Student: A leucine on one of the target's strands sits amid a cluster of greasy binder side chains. The target is an iron-sulfur binding oxidoreductase from Cucumis, or possibly one domain of it.

Its sequence is: MSSDFGEHVGEHAGRKYQFRSGGAFRSIDNCAKDRVVVEIATWSLTVVSEKLQVELKLRAVVAAAIALFTKGKLYRFKIQVDAKTNCGSSVQTYDVEVWIPLVGKWEVRSHRLCS

The starting minibinder, 94 residues long, is: NVISRRKLRLMRRLVRLLDKDDGLFRDAIDEFVEKLPKEDPKDVFFRVMEKLQDIAERKAIAIKSPKKRKEFLENAYALFDTVIEVTEDALAQQ

Predicted starting complex, target first:
Amino acid sequence: MSSDFGEHVGEHAGRKYQFRSGGAFRSIDNCAKDRVVVEIATWSLTVVSEKLQVELKLRAVVAAAIALFTKGKLYRFKIQVDAKTNCGSSVQTYDVEVWIPLVGKWEVRSHRLCS
Amino acid sequence: NVISRRKLRLMRRLVRLLDKDDGLFRDAIDEFVEKLPKEDPKDVFFRVMEKLQDIAERKAIAIKSPKKRKEFLENAYALFDTVIEVTEDALAQQ
């Protein structure tokens, strides 16, 4: 598996450890057009926007990956956004990790401005 | 290579606890056991684990008793843990 995205969002010991305890990620092909990916990524931006107090509009899901765990699914997204602040508008890219449990509420586990 | 006999027995025991009448967990695990040595283990894992998670989610919603629902989920999680372990074993043998 050769997902650069997986290496950005979490700790990785290299490829020989990518599939431990169901933690191996698989890239989602054509992720920008995947309705489930777009739904979850859009939802995650509402959470991140509230935490940062910045209006974030989805521009594109640049990359997405999924790992299947015992109790749910973990998504990692690289999301390009239009960010609106008091100083104007800019294009930013966020790495966002979202937990989708089998039972229970969706959770943004982490978010990071890439640059 | 061959799935550990202990882990195979554990998966089959957990399936018996989880499947009362419709065989959905059994069918998914039978596919897993059959296909794991024949296909890319990651492909088999993703296909089967998605089925298992979907089955567990739907069945858990239908269980009215909180105690029985928790017991069902604990057994399902144990099965999923074992499926993950067996997949990791298969990948390590490549």
């Amino acid at each position: 598996m050769s997902s650069d995205f997986g290496e950005h969002v979490g700790e990785h010991a290299g490829r020989k450890y990518q599939f431990r305890s169901g933690g191996a990620f698989r890239s989602i092909d054509n992720c920008a057009k995947d309705r489930v990916v777009v739904e979850i990524a859009t939802w995650s931006l509402t959470v991140v926007s509230e935490k940062l107090q910045v209006e974030l509009k989805l521009r594109a899901v640049v990359a997405a990956a999924i790992a299947l765990f015992t109790k749910g699914k973990l998504y990692r997204f690289k999301i390009q956004v239009d960010a609106k602040t008091n100083c104007g508008s800019s294009v930013q890219t966020y790495d966002v990790e979202v937990w989708i449990p089998l039972v229970g509420k969706w959770e943004v586990r982490s978010h990071r401005l890439c640059s | 290579n061959v799935i550990s006999r202990r882990k195979l027995r554990l998966m089959r025991r957990l399936v018996r606890l989880l499947d009362k009448d419709d065989g959905l967990f059994r069918d998914a695990i039978d596919e897993f056991v059959e296909k794991l040595p024949k296909e890319d283990p990651k492909d088999v894992f993703f296909r089967v684990m998605e089925k298992l998670q979907d089955i567990a989610e739907r069945k858990a919603i239908a269980i009215k008793s909180p105690k029985k629902r928790k017991e069902f989920l604990e057994n399902a999680y144990a099965l999923f843990d074992t499926v993950i372990e067996v997949t990791e074993d298969a990948l390590a043998q490549q």

Tutor: That is target Leu68, met by the binder's third helix, while the fourth helix reaches target Thr70 and the loop around Phe19. All structures and outcomes here come from computation, with no assay behind them. Each step is compared with the parent sequence, the best design so far.

Student: First come the binder swaps alanine 56 to lysine and glutamate 57 to leucine. Both old residues graze target Leu102. Is this expected to enhance or reduce affinity?

Tutor: It is expected to reduce it greatly. No reliable pose emerges. Lysine may crowd a spot suited to something small, but the swaps can't be separated.

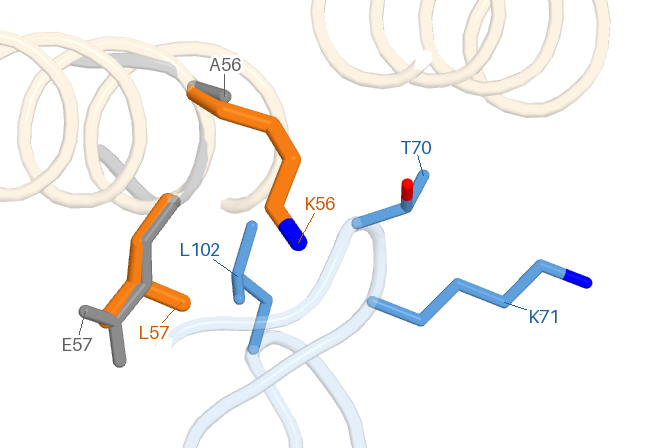
Glutamate 57 to leucine and alanine 56 to lysine, overlaid on the parent pose near target Thr70, Lys71 and Leu102, with old side chains gray, new ones orange and target residues blue. Dashes in these pictures mark polar contacts in a single prediction; a bond that most other predictions lack is treated as absent in the text.

Student: Next are tyrosine 77 to alanine, glutamate 88 to leucine and leucine 91 to isoleucine. Tyr77 rests on target Thr70 and Lys71, the others on Phe19, and Glu88 also hydrogen-bonds to the backbone of Arg20 and Ser21. Enhancing, neutral or detrimental?

Tutor: Severely detrimental, by prediction, and the binder's placement becomes uncertain. Removing both an aromatic ring and a hydrogen-bond acceptor probably loosens the fourth helix.

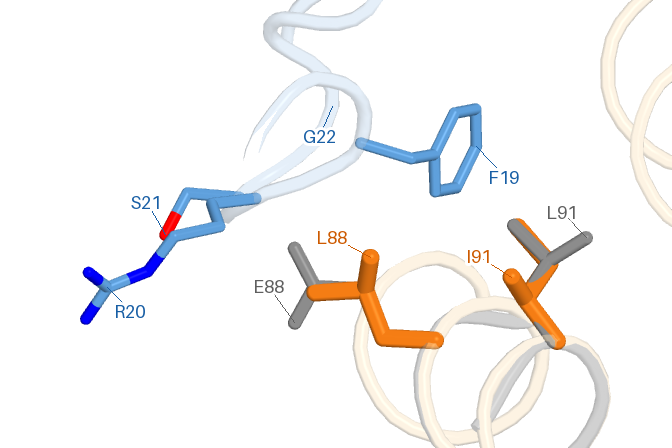
Glutamate 88 to leucine and leucine 91 to isoleucine, overlaid on the parent pose beside target Phe19, Arg20 and Ser21.

Student: Assume glutamine 53 to phenylalanine, phenylalanine 80 to tyrosine and isoleucine 84 to leucine. Gln53 bonds to the backbone of target Phe69 and Gly72 and touches Leu102. Phe80 leans on Thr70, and Ile84 brushes Phe19 and Thr70. Is binding predicted to drop?

Tutor: Yes, steeply, with no dependable pose. A rigid ring at 53 may be too bulky, though the other swaps could contribute.

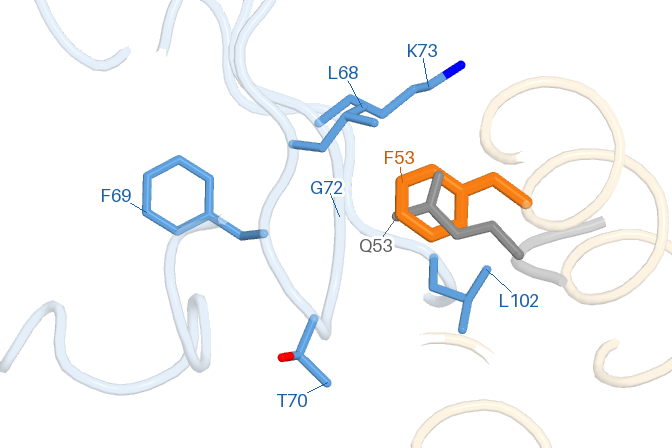
Glutamine 53 to phenylalanine, with target Leu68, Phe69, Gly72 and Leu102.

Student: Take phenylalanine 80 to methionine, aspartate 81 to serine and glutamate 88 to isoleucine. Phe80 and Asp81 meet target Thr70, Asp81 through a hydrogen bond, while Glu88 holds the Arg20 loop. Is binding unchanged?

Tutor: No, predicted binding goes down. Met80 still reaches Thr70, but Ser81 only skims it and Ile88 has no lasting partner. The lost hydrogen bonds are a likely cost.

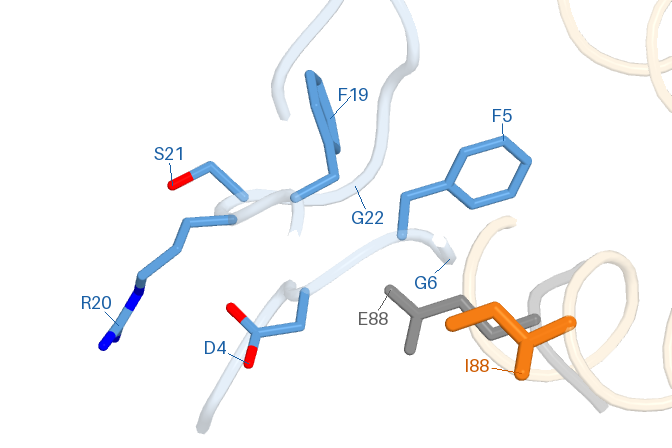
Glutamate 88 to isoleucine, with target Phe19, Arg20 and Ser21.

Student: How would arginine 69 to isoleucine and isoleucine 84 to alanine change engagement? Binder Arg69 has no stable target contact, and Ile84 only brushes target Phe19 and Thr70.

Tutor: Modelled engagement weakens sharply, leaving no trustworthy pose. Such light contacts don't explain that; the binder's own fold might be affected.

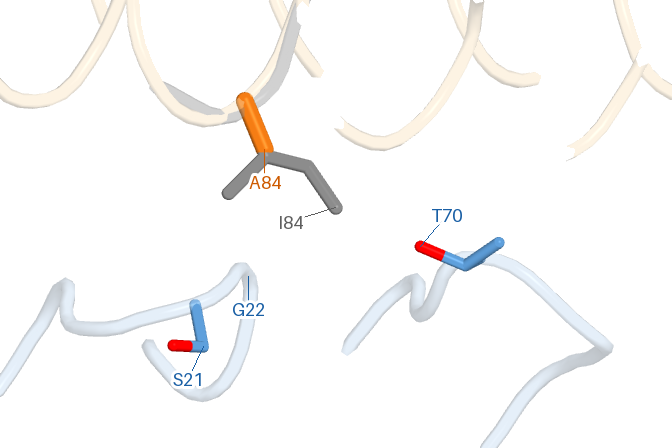
Isoleucine 84 to alanine, overlaid on the parent pose near target Ser21, Gly22 and Thr70.

Student: What is expected of alanine 56 to methionine, tyrosine 77 to tryptophan and isoleucine 84 to valine? Ala56 grazes target Leu102, Tyr77 covers Thr70 and Lys71, and Ile84 lightly meets Phe19 and Thr70.

Tutor: A large reduction in affinity is expected, and the complex is uncertain. Larger side chains at 56 and 77 may overfill the space around Lys71 and Leu102.

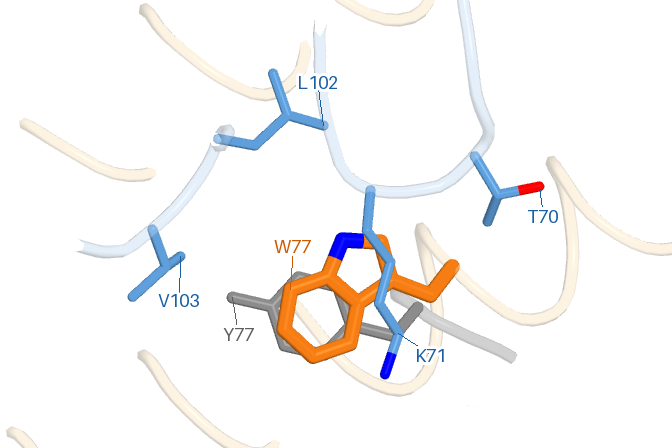
Tyrosine 77 to tryptophan, with target Thr70, Lys71, Leu102 and Val103.

Student: How would you classify aspartate 81 to leucine with glutamate 88 to histidine? The old acids hydrogen-bond to target Thr70 and the Arg20 loop, respectively.

Tutor: As strongly detrimental to predicted affinity. Leu81 still touches Thr70, but the binder shifts: His88, Thr87 and Leu91 settle on target Phe5, and Tyr77 leaves Thr70. The acids probably help keep this helix in register.

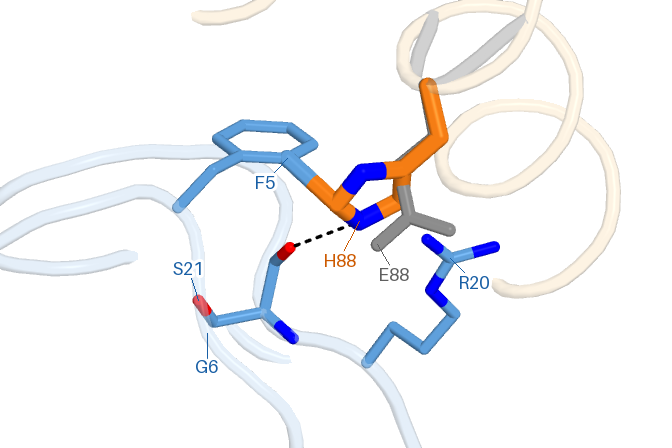
Glutamate 88 to histidine, with the old binder overlaid on the new pose, near target Phe5, Arg20 and Ser21.

Student: Suppose glutamine 53 to leucine and glutamate 88 to aspartate. Gln53 bonds to the backbone of target Phe69 and Gly72, and Glu88 to that of Arg20 and Ser21. Does predicted binding drop?

Tutor: No, it rises, and this becomes the parent sequence. Leu53 nestles against target Leu68, Lys73 and Leu102. Asp88 rests on Arg20 and bonds to both the backbone and side chain of Ser21, which binder Phe45 and Thr87 now touch too. Leucine plausibly fills a greasy gap while the shorter acid draws the loop closer, though they share the credit.

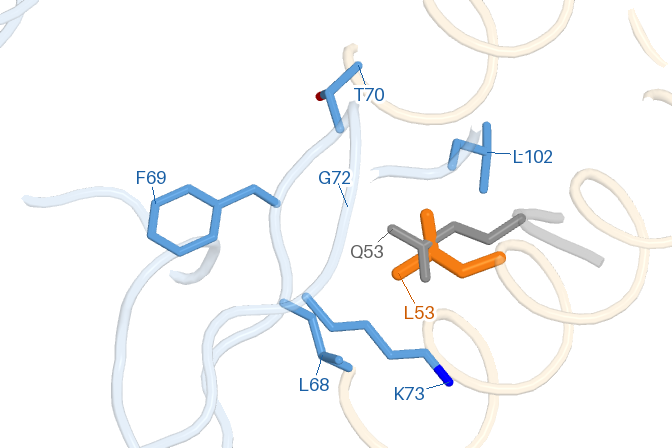
Glutamine 53 to leucine, with target Leu68, Lys73 and Leu102.

Student: Do phenylalanine 46 to lysine and aspartate 54 to asparagine leave binding unchanged? Phe46 lies against target Arg26, Ile66 and Leu68, and Asp54 forms a salt bridge with Lys73.

Tutor: No, computed binding falls a long way, without a credible pose. Lysine would put positive charge beside Arg26 and a hydrophobic patch, while asparagine gives up the charge pairing.

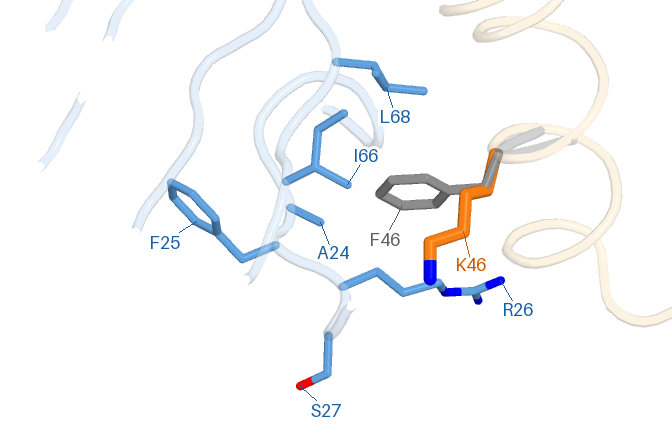
Phenylalanine 46 to lysine, overlaid on the parent pose near target Arg26, Ile66 and Leu68.

Student: How is engagement affected by phenylalanine 46 to tryptophan and aspartate 88 to threonine? Phe46 covers that same patch, and Asp88 grips target Ser21.

Tutor: It is predicted to weaken. Trp46 keeps the old partners and adds target Ala67, but Thr88 merely grazes Phe19, and binder Phe45 and Thr87 leave Ser21. I suspect the loosened loop outweighs any gain from the bigger ring.

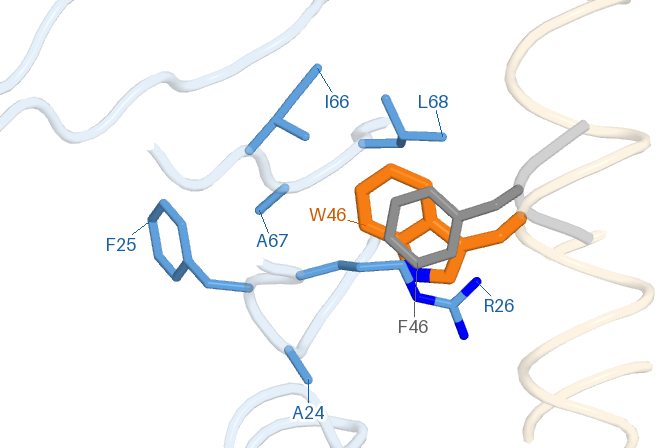
Phenylalanine 46 to tryptophan, with target Arg26, Ile66, Ala67 and Leu68.

Student: Consider phenylalanine 46 to isoleucine, glutamate 50 to aspartate and aspartate 88 to glutamate. Phe46 spans target Arg26, Ile66 and Leu68, Glu50 skims Ile66, Leu68 and Lys73, and Asp88 bonds to Ser21. Enhancing or reducing?

Tutor: Expected to be reducing. Asp50 gains a salt bridge with Lys73, but Ile46 misses Ile66, and Glu88 trades Ser21 for target Arg15. The new charge pairs apparently don't repay the lost fit.

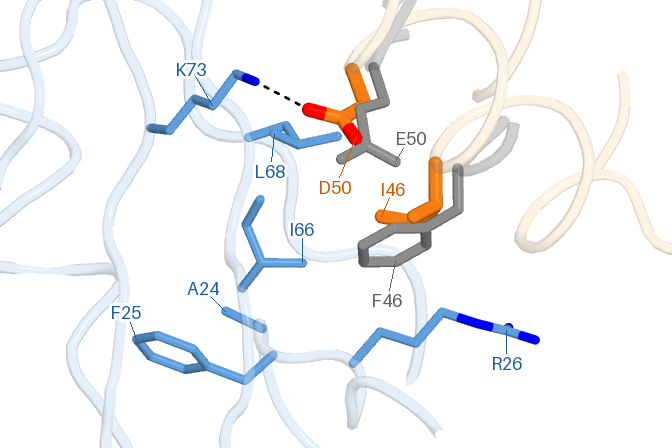
Phenylalanine 46 to isoleucine and glutamate 50 to aspartate, with target Arg26, Ile66, Leu68 and Lys73.

Student: Where do glutamate 50 to glycine and leucine 53 to asparagine fall? Glu50 has only those light contacts, while Leu53 sits among target Leu68, Lys73 and Leu102.

Tutor: They are computed to be detrimental. Asn53 keeps only Leu102, and Gly50 hardly reaches Leu68. Hydrophobic cover is probably the loss, and glycine may also soften the helix.

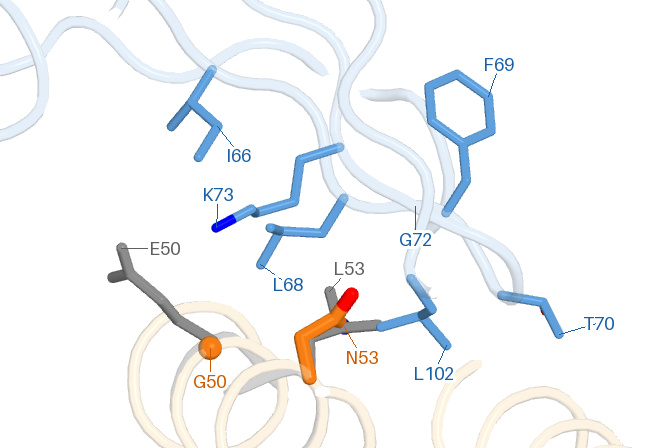
Leucine 53 to asparagine and glutamate 50 to glycine, with target Leu68, Lys73 and Leu102.

Student: Assume lysine 42 to isoleucine, glutamate 50 to aspartate and glutamate 57 to threonine. The old residues lightly touch target Arg26, the Lys73 area and Leu102, respectively. Is a drop predicted?

Tutor: No, binding is predicted to rise, so these swaps join the parent sequence. Ile42 leans on target Ser21, Asp50 pairs with Lys73, and Thr57 hydrogen-bonds to the backbone of Leu102. Loose contacts seem to become definite ones. Asp50 also appeared in a losing step, so it guarantees nothing alone.

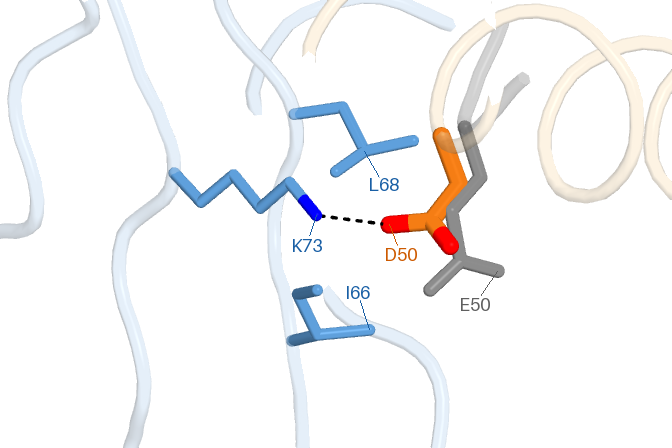
Glutamate 50 to aspartate, with target Ile66, Leu68 and Lys73.

Student: Is binding the same after isoleucine 42 to lysine, methionine 49 to lysine and aspartate 50 to serine? The old residues meet target Ser21, Leu68 and Lys73, in that order.

Tutor: No, it goes far down in the prediction. Lys42's backbone bonds to target Arg26, and Lys49 keeps Leu68 while bonding to the Phe69 backbone. But Ser50 has no salt bridge, and Leu53 leaves Leu102. Added positive charge probably suits this basic surface poorly.

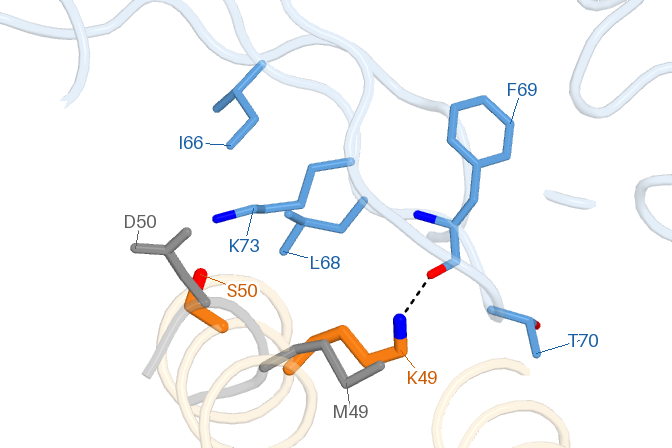
Methionine 49 to lysine and aspartate 50 to serine, with target Leu68, Phe69 and Lys73.

Student: What happens to engagement with tyrosine 77 to phenylalanine and aspartate 88 to glutamate? Tyr77 lies on target Thr70 and Lys71, and Asp88 holds Arg20 and Ser21.

Tutor: Modelled engagement weakens. Phe77 keeps its partners and adds target Leu102, but Thr57 loses its bond there. Glu88 again turns to Arg15 as Phe45 and Thr87 leave Ser21, suggesting that the acid's length matters.

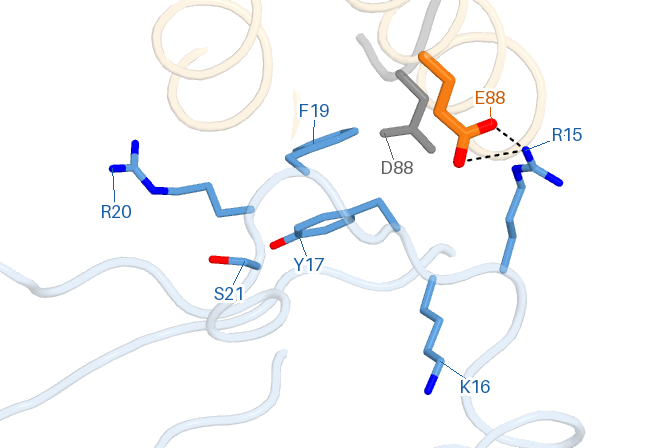
Aspartate 88 to glutamate, with target Arg15, Arg20 and Ser21.

Student: Would aspartate 54 to leucine, alanine 56 to tyrosine and threonine 57 to aspartate enhance or reduce affinity? Asp54 pairs with target Lys73, Ala56 touches Leu102, and Thr57 bonds to its backbone.

Tutor: They are expected to reduce it heavily, and no convincing pose remains. A salt bridge and a hydroxyl disappear, and tyrosine may crowd Leu102, as other large residues at 56 might.

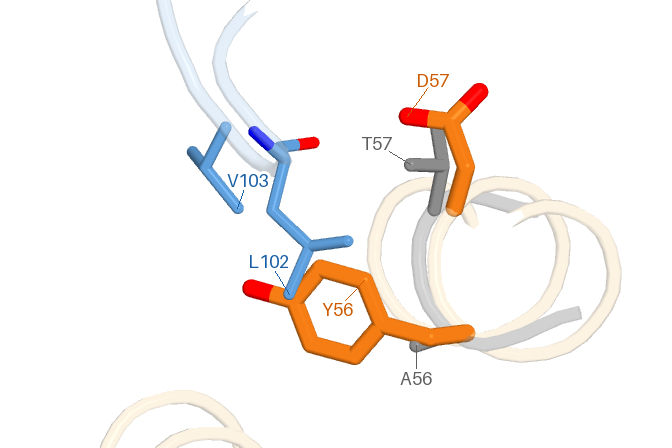
Threonine 57 to aspartate and alanine 56 to tyrosine, overlaid on the parent pose beside target Leu102 and Val103.

Student: Classify phenylalanine 46 to leucine, aspartate 54 to glutamine and leucine 91 to isoleucine. Phe46 covers target Arg26, Ile66 and Leu68, Asp54 pairs with Lys73, and Leu91 rests on Phe19.

Tutor: Highly detrimental, as predicted. Leu46 falls short of Ile66, Gln54 finds no regular partner, Ile91 only brushes target Gln18, and Leu53 slips off Leu68. Even these conservative swaps seem to add up to a poor fit.

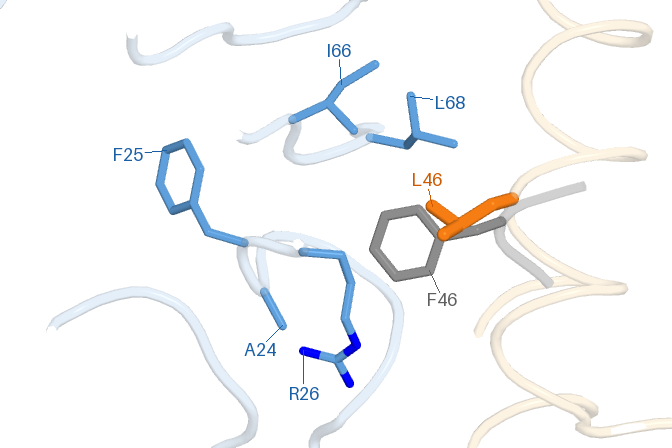
Phenylalanine 46 to leucine, with target Arg26, Ile66 and Leu68.

Student: Assume leucine 53 to aspartate, threonine 87 to histidine and aspartate 88 to tryptophan. Leu53 sits among target Leu68, Lys73 and Leu102, while Thr87 and Asp88 meet Ser21. Is binding predicted to drop?

Tutor: Yes, by a wide margin, and the pose is unresolved. Charge enters a greasy gap, and bulky rings probably crowd the Ser21 loop.

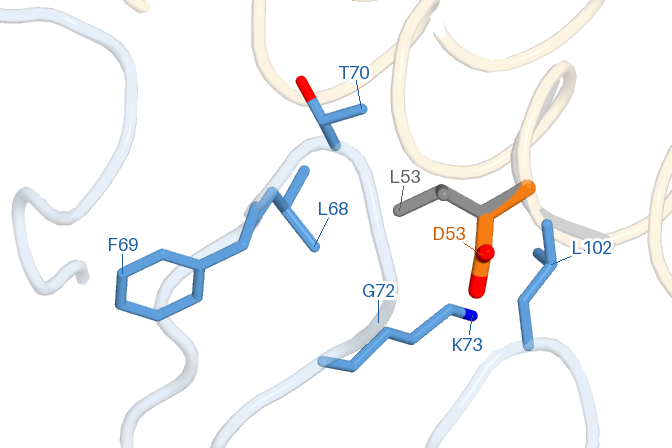
Leucine 53 to aspartate, overlaid on the parent pose near target Leu68, Lys73 and Leu102.

Student: Which design comes out best?

Tutor: The one carrying Ile42, Asp50, Leu53, Thr57 and Asp88. It is predicted to bind far better than the start, with a confidently modelled interface.

Its sequence is: NVISRRKLRLMRRLVRLLDKDDGLFRDAIDEFVEKLPKEDPIDVFFRVMDKLLDIATRKAIAIKSPKKRKEFLENAYALFDTVIEVTDDALAQQ

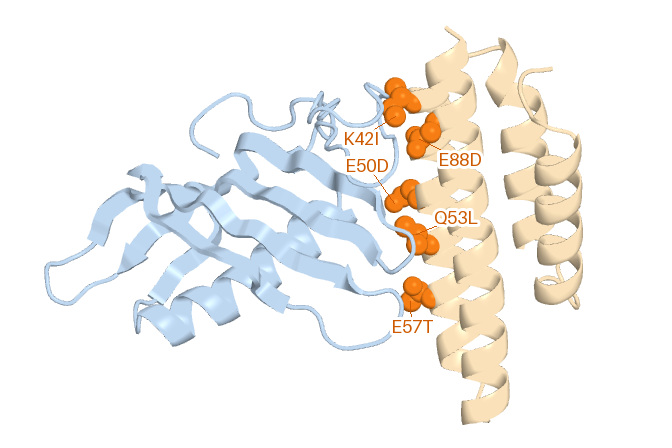
The final complex, with the target pale blue, the binder pale orange and side chains that differ from the start as orange spheres.

Student: So what does this target want from a binder?

Tutor: Swaps always came in groups, so each preference is an inference. The predictions favor hydrophobic cover over target Leu68 from binder Phe45, Phe46, Met49 and Leu53, with an aromatic ring at 46 to reach Ile66. Around that they favor acids: Asp43 facing target Arg26, and Asp50 and Asp54 facing Lys73. Small Ala56 and hydrogen-bonding Thr57 suit target Leu102.

On the fourth helix, they favor Tyr77, Phe80 and Asp81 around target Thr70, Leu91 on Phe19, and a short acid at 88 bonding to Ser21, which Ile42, Ile84 and Thr87 also meet. They disfavor lysine over the hydrophobic patch, bulk at 56, polar or aromatic residues at 53, and losing the acid at 54, 81 or 88.